# Nanobody mutations at the surface of a response regulator receiver protein

The target was a response regulator receiver protein from Pirellulaceae.

Target sequence: MFIDDDPVDQTLYQRMCDRSDEVESTVYFSYADEALEQLTAHPECRPDLIFLDMRIPRMSGLEFLQQIDALGADTTAKMNVIIATTSIHPDDKEAATAFSFVLDFVTKPISNEQLQRIIDELRRA

Starting nanobody, numbered sequentially along the chain: QLQLVESGGGLVQAGGSMRLSCAASRNVYQYSVGWHRQAPGKQRELVAKIIRSFIQYADSVKGRFTISRDNTKNTVYLQMNSLKVEDTAVYYCAARTVTEVEPYWGQGTQVTVSS

Every structure here was predicted, and every binding outcome was inferred from those predictions rather than measured.

## CDR2 and CDR3 around target N80 and D104

The first mutant changed R to F at position 52 in CDR2, and the modelled interaction got far weaker. Binder R52 had hydrogen-bonded to target N80 and the backbone of T76 and M79, while resting against F101 and L103. With phenylalanine, no reliable complex was predicted. A ring can pack but cannot replace arginine's hydrogen bonds, which probably explained the loss.

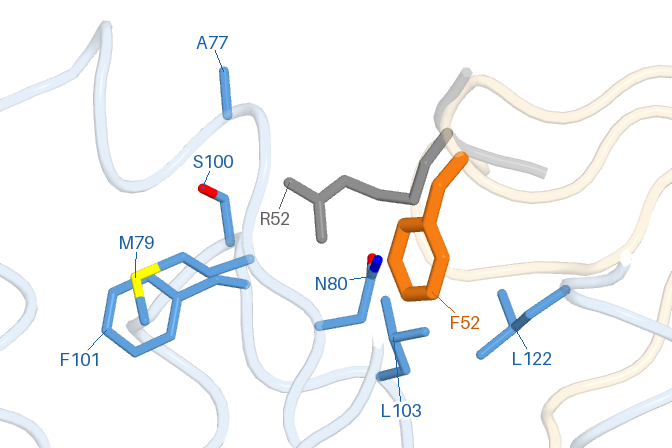
R to F at position 52 near target M79, N80 and F101, with the old side chain gray, the new one orange and target residues blue. In every panel, a dashed line is a polar contact in that particular model; the text follows the consensus of the predictions, so the two can differ.

T to R at position 97 in CDR3 gave a predicted gain and became the parent. Threonine had hydrogen-bonded to target D104; arginine still lay against D104 but bonded to the backbone of target L103, perhaps helped by its longer reach. Elsewhere, binder Q56 gained hydrogen bonds to target R123 and the E121 backbone, while binder T99 lost its backbone bond to D104.

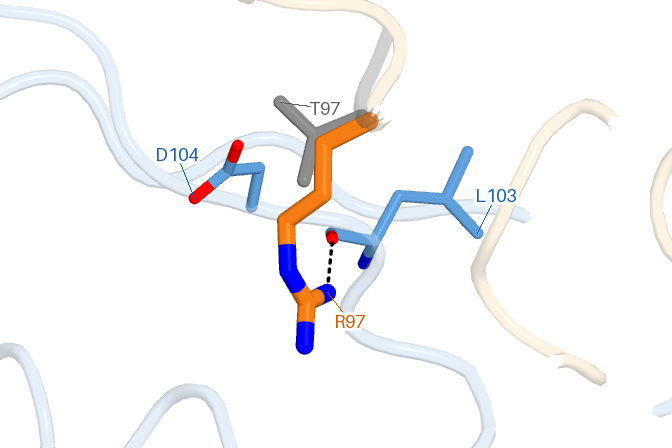
T to R at position 97, beside target L103 and D104.

Combining F to Y at position 54, R to K at position 97 and T to A at position 99 made the modelled interaction stronger. Y54, with its added hydroxyl, hydrogen-bonded to target N80 and touched R124 as well as L122. K97 kept arginine's contacts. A99 gave up a side-chain bond to target D104 but bonded through its backbone to D104 and R117, and packed against I118. A smaller residue may have let the loop settle closer, though no mutation could be credited alone. This mutant became the parent.

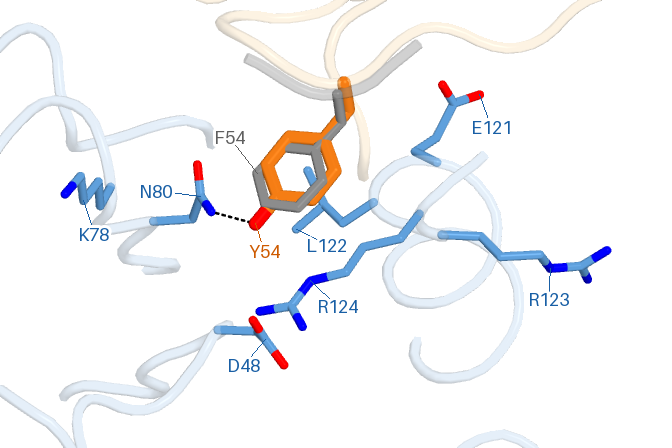
F to Y at position 54, with target N80, L122 and R124.

## CDR1 and CDR3 along the target's 99–104 loop

A large predicted loss followed Q to F at position 30, K to N at position 97 and V to Y at position 101. In the parent, Q30 hydrogen-bonded to the backbone of target T97, F99 and V102, K97 bonded to that of target L103, and V101 only grazed target R117. The mutant could not be placed with confidence. Phenylalanine's lack of an amide was one plausible cause.

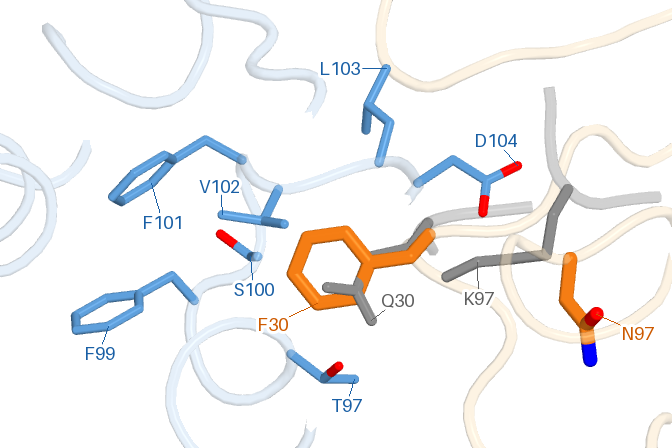
Q to F at position 30 and K to N at position 97, along target F99 to D104.

With Q to N at position 30, R to K at position 96 and V to M at position 98, the modelled interaction got weaker. M98 reached more hydrophobic surface, including target I82, L103 and L122, and K96 kept the salt bridge to target E121. However, the shorter N30 lost glutamine's hydrogen bonds, and binder R52 traded its bonds to the backbone of target T76 and M79 for one to T97. The extra packing apparently did not cover those costs.

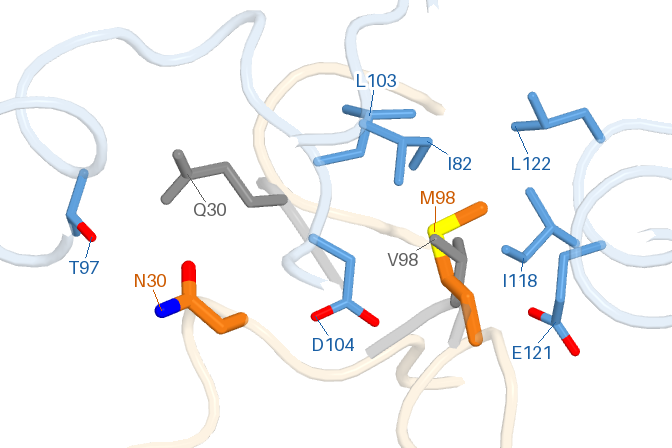
V to M at position 98 and Q to N at position 30, with target I82, T97, L103 and I118.

## Around target E121 and L122

The mutant carrying S to L at position 32, R to K at position 96 and V to T at position 98 showed a large predicted loss and no dependable binding mode. All the original residues had met target E121: S32 by a hydrogen bond, R96 by a salt bridge and V98 by packing. Leucine removed a hydroxyl there, while threonine added one beside hydrophobic target I118. Either could have hurt.

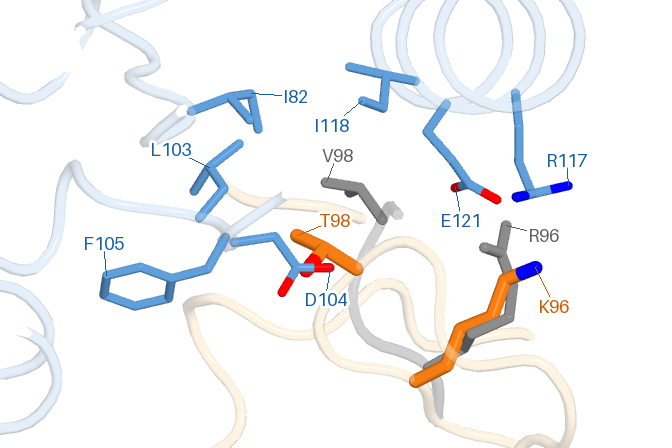
V to T at position 98 and R to K at position 96, near target R117, I118 and E121.

Y to Q at position 29, R to I at position 52 and Y to L at position 54 left the modelled interaction much weaker, with no convincing complex. Y29 had rested on target S100, while R52 and Y54 both hydrogen-bonded to target N80. Aliphatic side chains cannot make those bonds, and the result agreed with the earlier loss on replacing R52 alone.

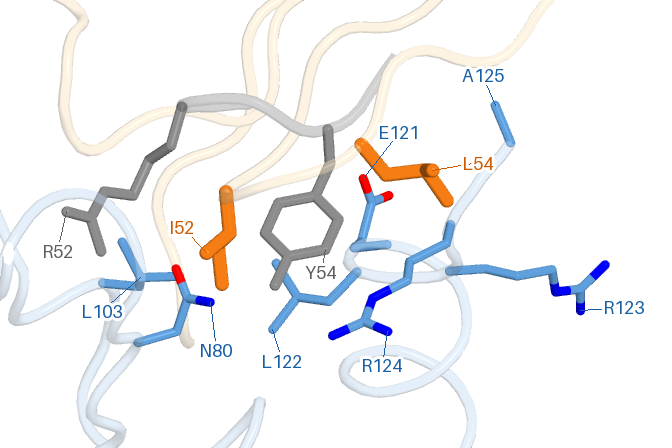
R to I at position 52 and Y to L at position 54, near target N80, L122 and R124.

Pairing S to D at position 32 with K to Q at position 49 produced a steep predicted loss. K49 had formed salt bridges with target D120 and E121, and S32 had hydrogen-bonded to E121. The mutant's placement was uncertain, but removing a positive charge and adding a negative one likely made this acidic patch repulsive.

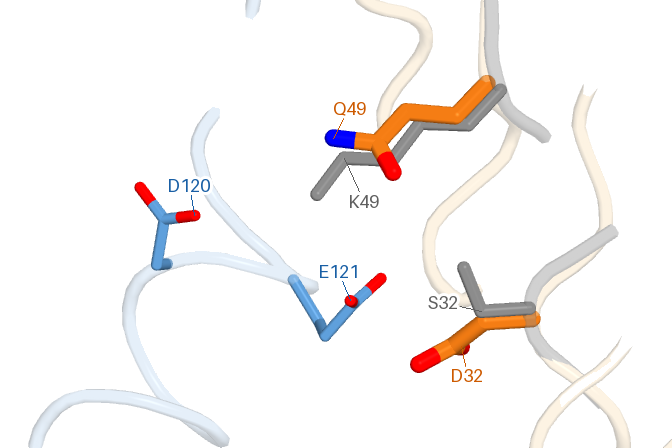
K to Q at position 49 and S to D at position 32, facing target D120 and E121.

## The target backbone from T97 to D104

On its own, Q to M at position 30 made the modelled interaction far weaker. Methionine packed against target T97 and F105 but made none of glutamine's bonds to the target backbone. Binder R52 also shifted from target T76, A77 and M79 toward T97. Since methionine and glutamine are similar in size, this pointed to the amide as the important feature.

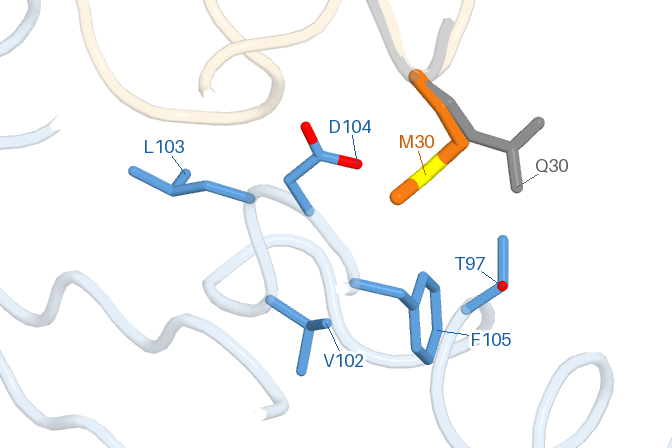
Q to M at position 30, with target T97, V102 and F105.

Q to N at position 30, Q to W at position 56 and E to W at position 100 together brought a large predicted loss, and no trustworthy complex emerged. Shortening Q30 may have put the target loop out of reach. Q56 had also bonded to the backbone of target D120, and E100 had sat near target D104, so either bulky tryptophan could have contributed.

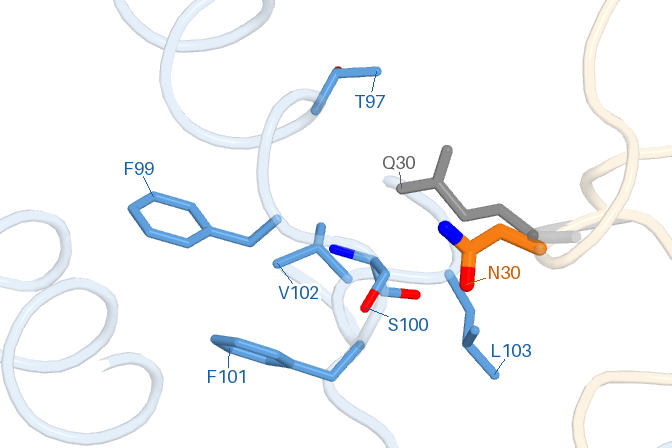
Q to N at position 30, beside target T97, F99 and V102.

After E to Y at position 100 alone, the modelled interaction was much weaker. The parent's E100 lay close to target D104, so removing its charge might have been expected to ease repulsion. Instead, the nanobody had no well-defined position on the target. The contacts did not explain this result.

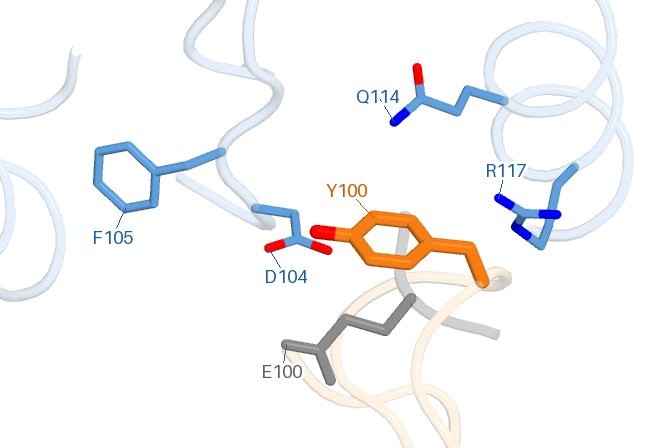
E to Y at position 100, near target D104, F105 and R117.

For K to Q at position 97 with V to H at position 98, the predicted loss was large. K97 had bonded to the backbone of target L103, while V98 lay against target I118 and E121 and bonded through its own backbone to D104. A polar ring may have suited valine's spot poorly, but there was no reliable structure to confirm it.

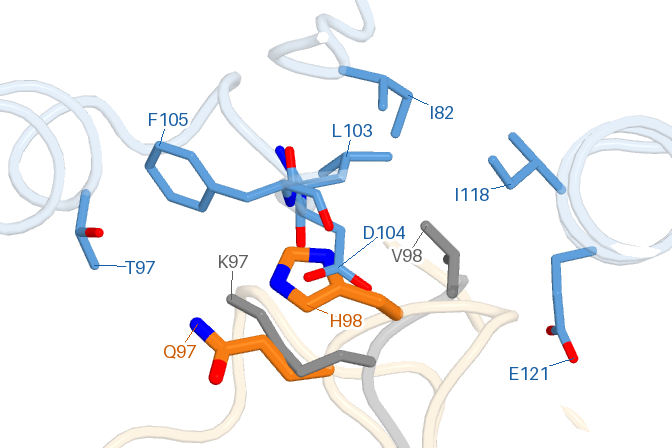
V to H at position 98 and K to Q at position 97, with target L103, D104 and I118.

## CDR1 and CDR2 across the site

Changing S to Y at position 32 weakened the modelled interaction sharply and left the binding mode unresolved. Serine had hydrogen-bonded to target E121. Tyrosine also has a hydroxyl, but holds it much farther out on a rigid ring, so size and geometry probably mattered here.

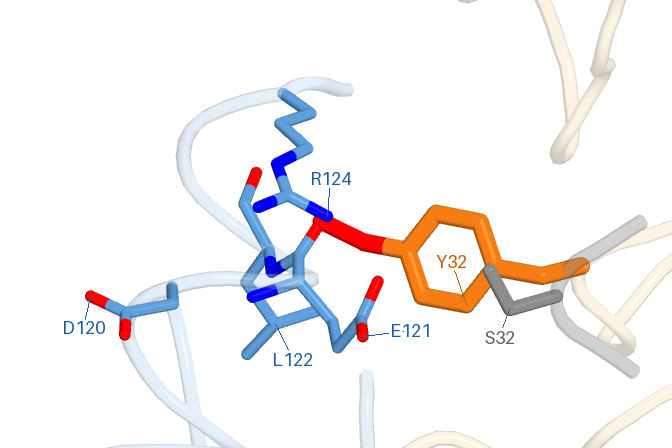
S to Y at position 32, near target D120, E121 and L122.

Q to H at position 30 plus R to Y at position 52 gave a heavy predicted loss, without a credible complex. Both original residues had hydrogen-bonded to the target backbone. Histidine and tyrosine can form hydrogen bonds too, but their rings presumably could not reproduce the arrangement of a flexible amide and a guanidinium group.

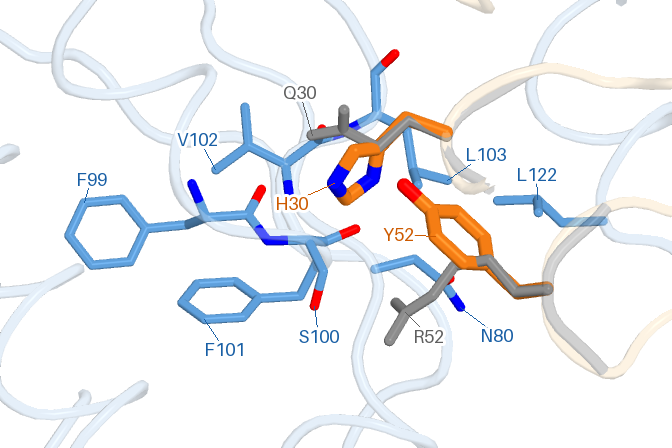
R to Y at position 52 and Q to H at position 30, with target N80 and F99 to L103.

With Y to I at position 29 and Y to P at position 54, the modelled interaction got stronger, and this mutant became the parent. I29 only brushed target S100, where tyrosine had packed. P54 gave up tyrosine's packing and its bond to target N80, but its backbone hydrogen-bonded to target R124.

Nearby, binder S32 gained packing against target E121, K49 a bond to the E121 backbone, and I51 contact with target L103. Binder R52 lost its contact with L103, Q56 lost its bond to target D120, and E100 no longer sat close to target D104. Proline may have reseated CDR2, although neither mutation was tested alone.

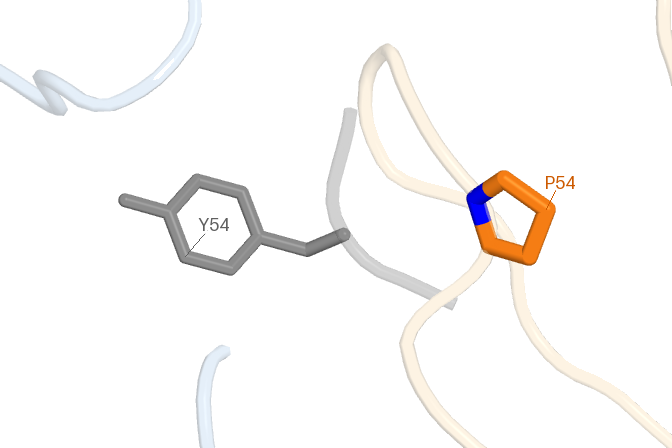
Y to P at position 54 of the nanobody.

## The target's C-terminal helix and adjoining loops

E to R at position 100 and V to E at position 101 resulted in a large predicted loss. In the new parent, E100 only skimmed target D104 and R117, while V101 packed against R117. The new charges looked complementary to those neighbors, yet no confident complex formed. Lost valine packing may have contributed, but the contacts offered no clear explanation.

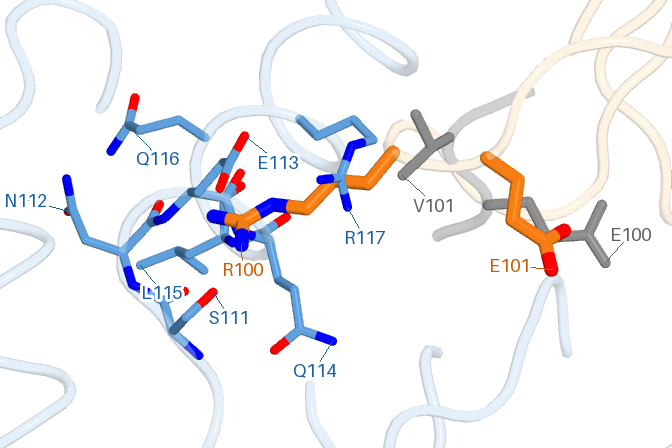
E to R at position 100 and V to E at position 101, beside target S111 to R117.

Taken together, S to A at position 32, S to G at position 53 and K to T at position 97 made the modelled interaction far weaker, with no settled placement. Alanine could not keep serine's bond to target E121, and threonine may have fallen short of the target L103 backbone. S53 had scarcely contacted target R124, though glycine could have loosened CDR2.

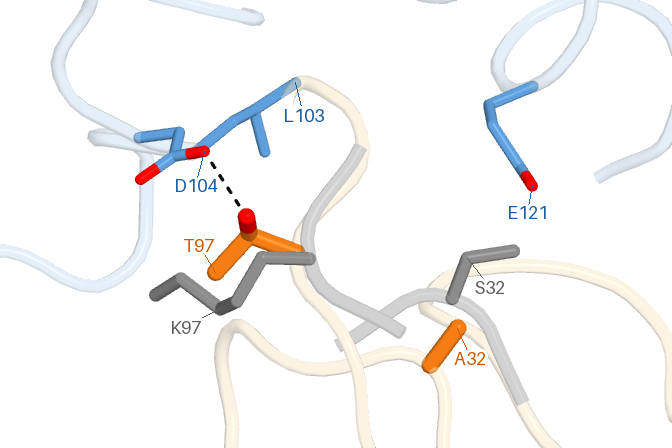
K to T at position 97 and S to A at position 32, with target L103, D104 and E121.

I to L at position 51, I to R at position 55 and R to P at position 96 led to a major predicted loss and an uncertain binding mode. I51 had packed against target L103, E121 and L122, and I55 against L122 and R124. Arginine at 55 risked repelling target R124, while proline removed the R96 salt bridge to target E121. These effects could not be separated.

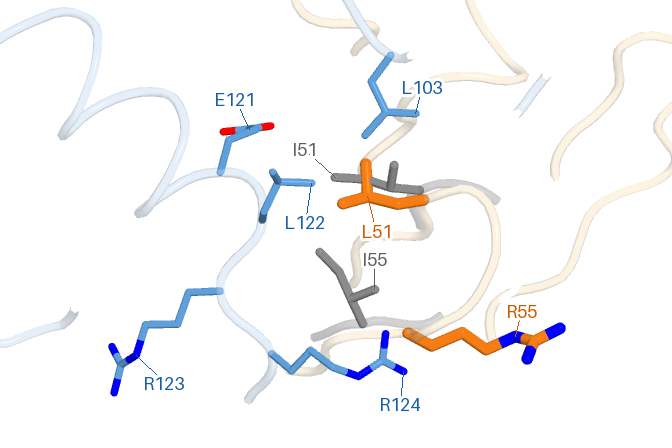
I to L at position 51 and I to R at position 55, near target L103, L122 and R124.

Q to T at position 30 was enough to make the modelled interaction far weaker, and no reliable complex remained. Threonine is polar, but it was probably too short to span the backbone of target T97, F99 and V102 as glutamine had.

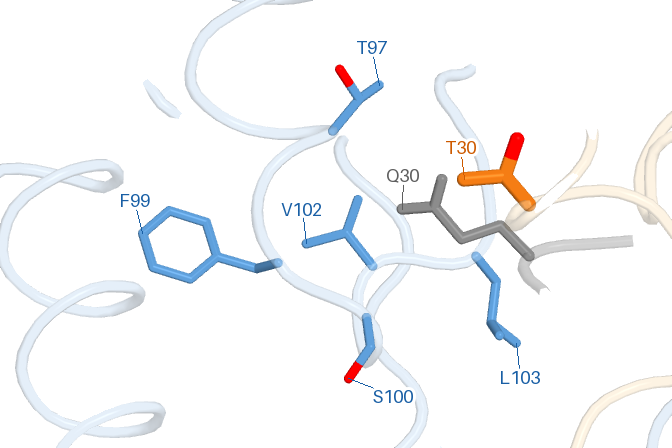
Q to T at position 30, with target T97, F99, S100 and V102.

## What the predictions favor

The best design was the parent carrying I29, P54, K97 and A99, whose modelled interaction was far stronger than that of the starting nanobody and whose interface was predicted with confidence.

Final sequence: QLQLVESGGGLVQAGGSMRLSCAASRNVIQYSVGWHRQAPGKQRELVAKIIRSPIQYADSVKGRFTISRDNTKNTVYLQMNSLKVEDTAVYYCAARKVAEVEPYWGQGTQVTVSS

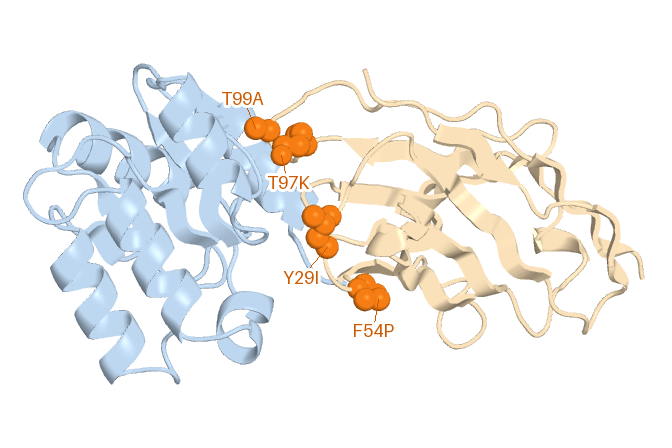
The final complex, with the target pale blue, the binder pale orange and side chains that differ from the start as orange spheres.

The predictions favored long, polar side chains that reach the target's backbone: glutamine at binder position 30 and arginine at 52, each supported by single mutations. Around target E121, they favored a small hydrogen-bond donor at binder position 32, with positive K49 and R96 alongside, although those two were changed only in combinations.

In CDR3, the best design used a long, basic residue at 97, followed by compact V98 and A99, whose backbones bonded to target D104. In CDR2, I51 and I55 supplied hydrophobic packing against target L122, while the backbones of P54, I55 and Y57 held the target's tail at R124 and A125.

The changes to avoid, on these predictions, were hydrophobic, aromatic or shorter replacements at 30 and 52, bulk at 32, and a more negative surface facing target E121. Every mutant that replaced binder E100 also gave a large predicted loss, so an apparent charge clash was not sufficient reason to change a residue.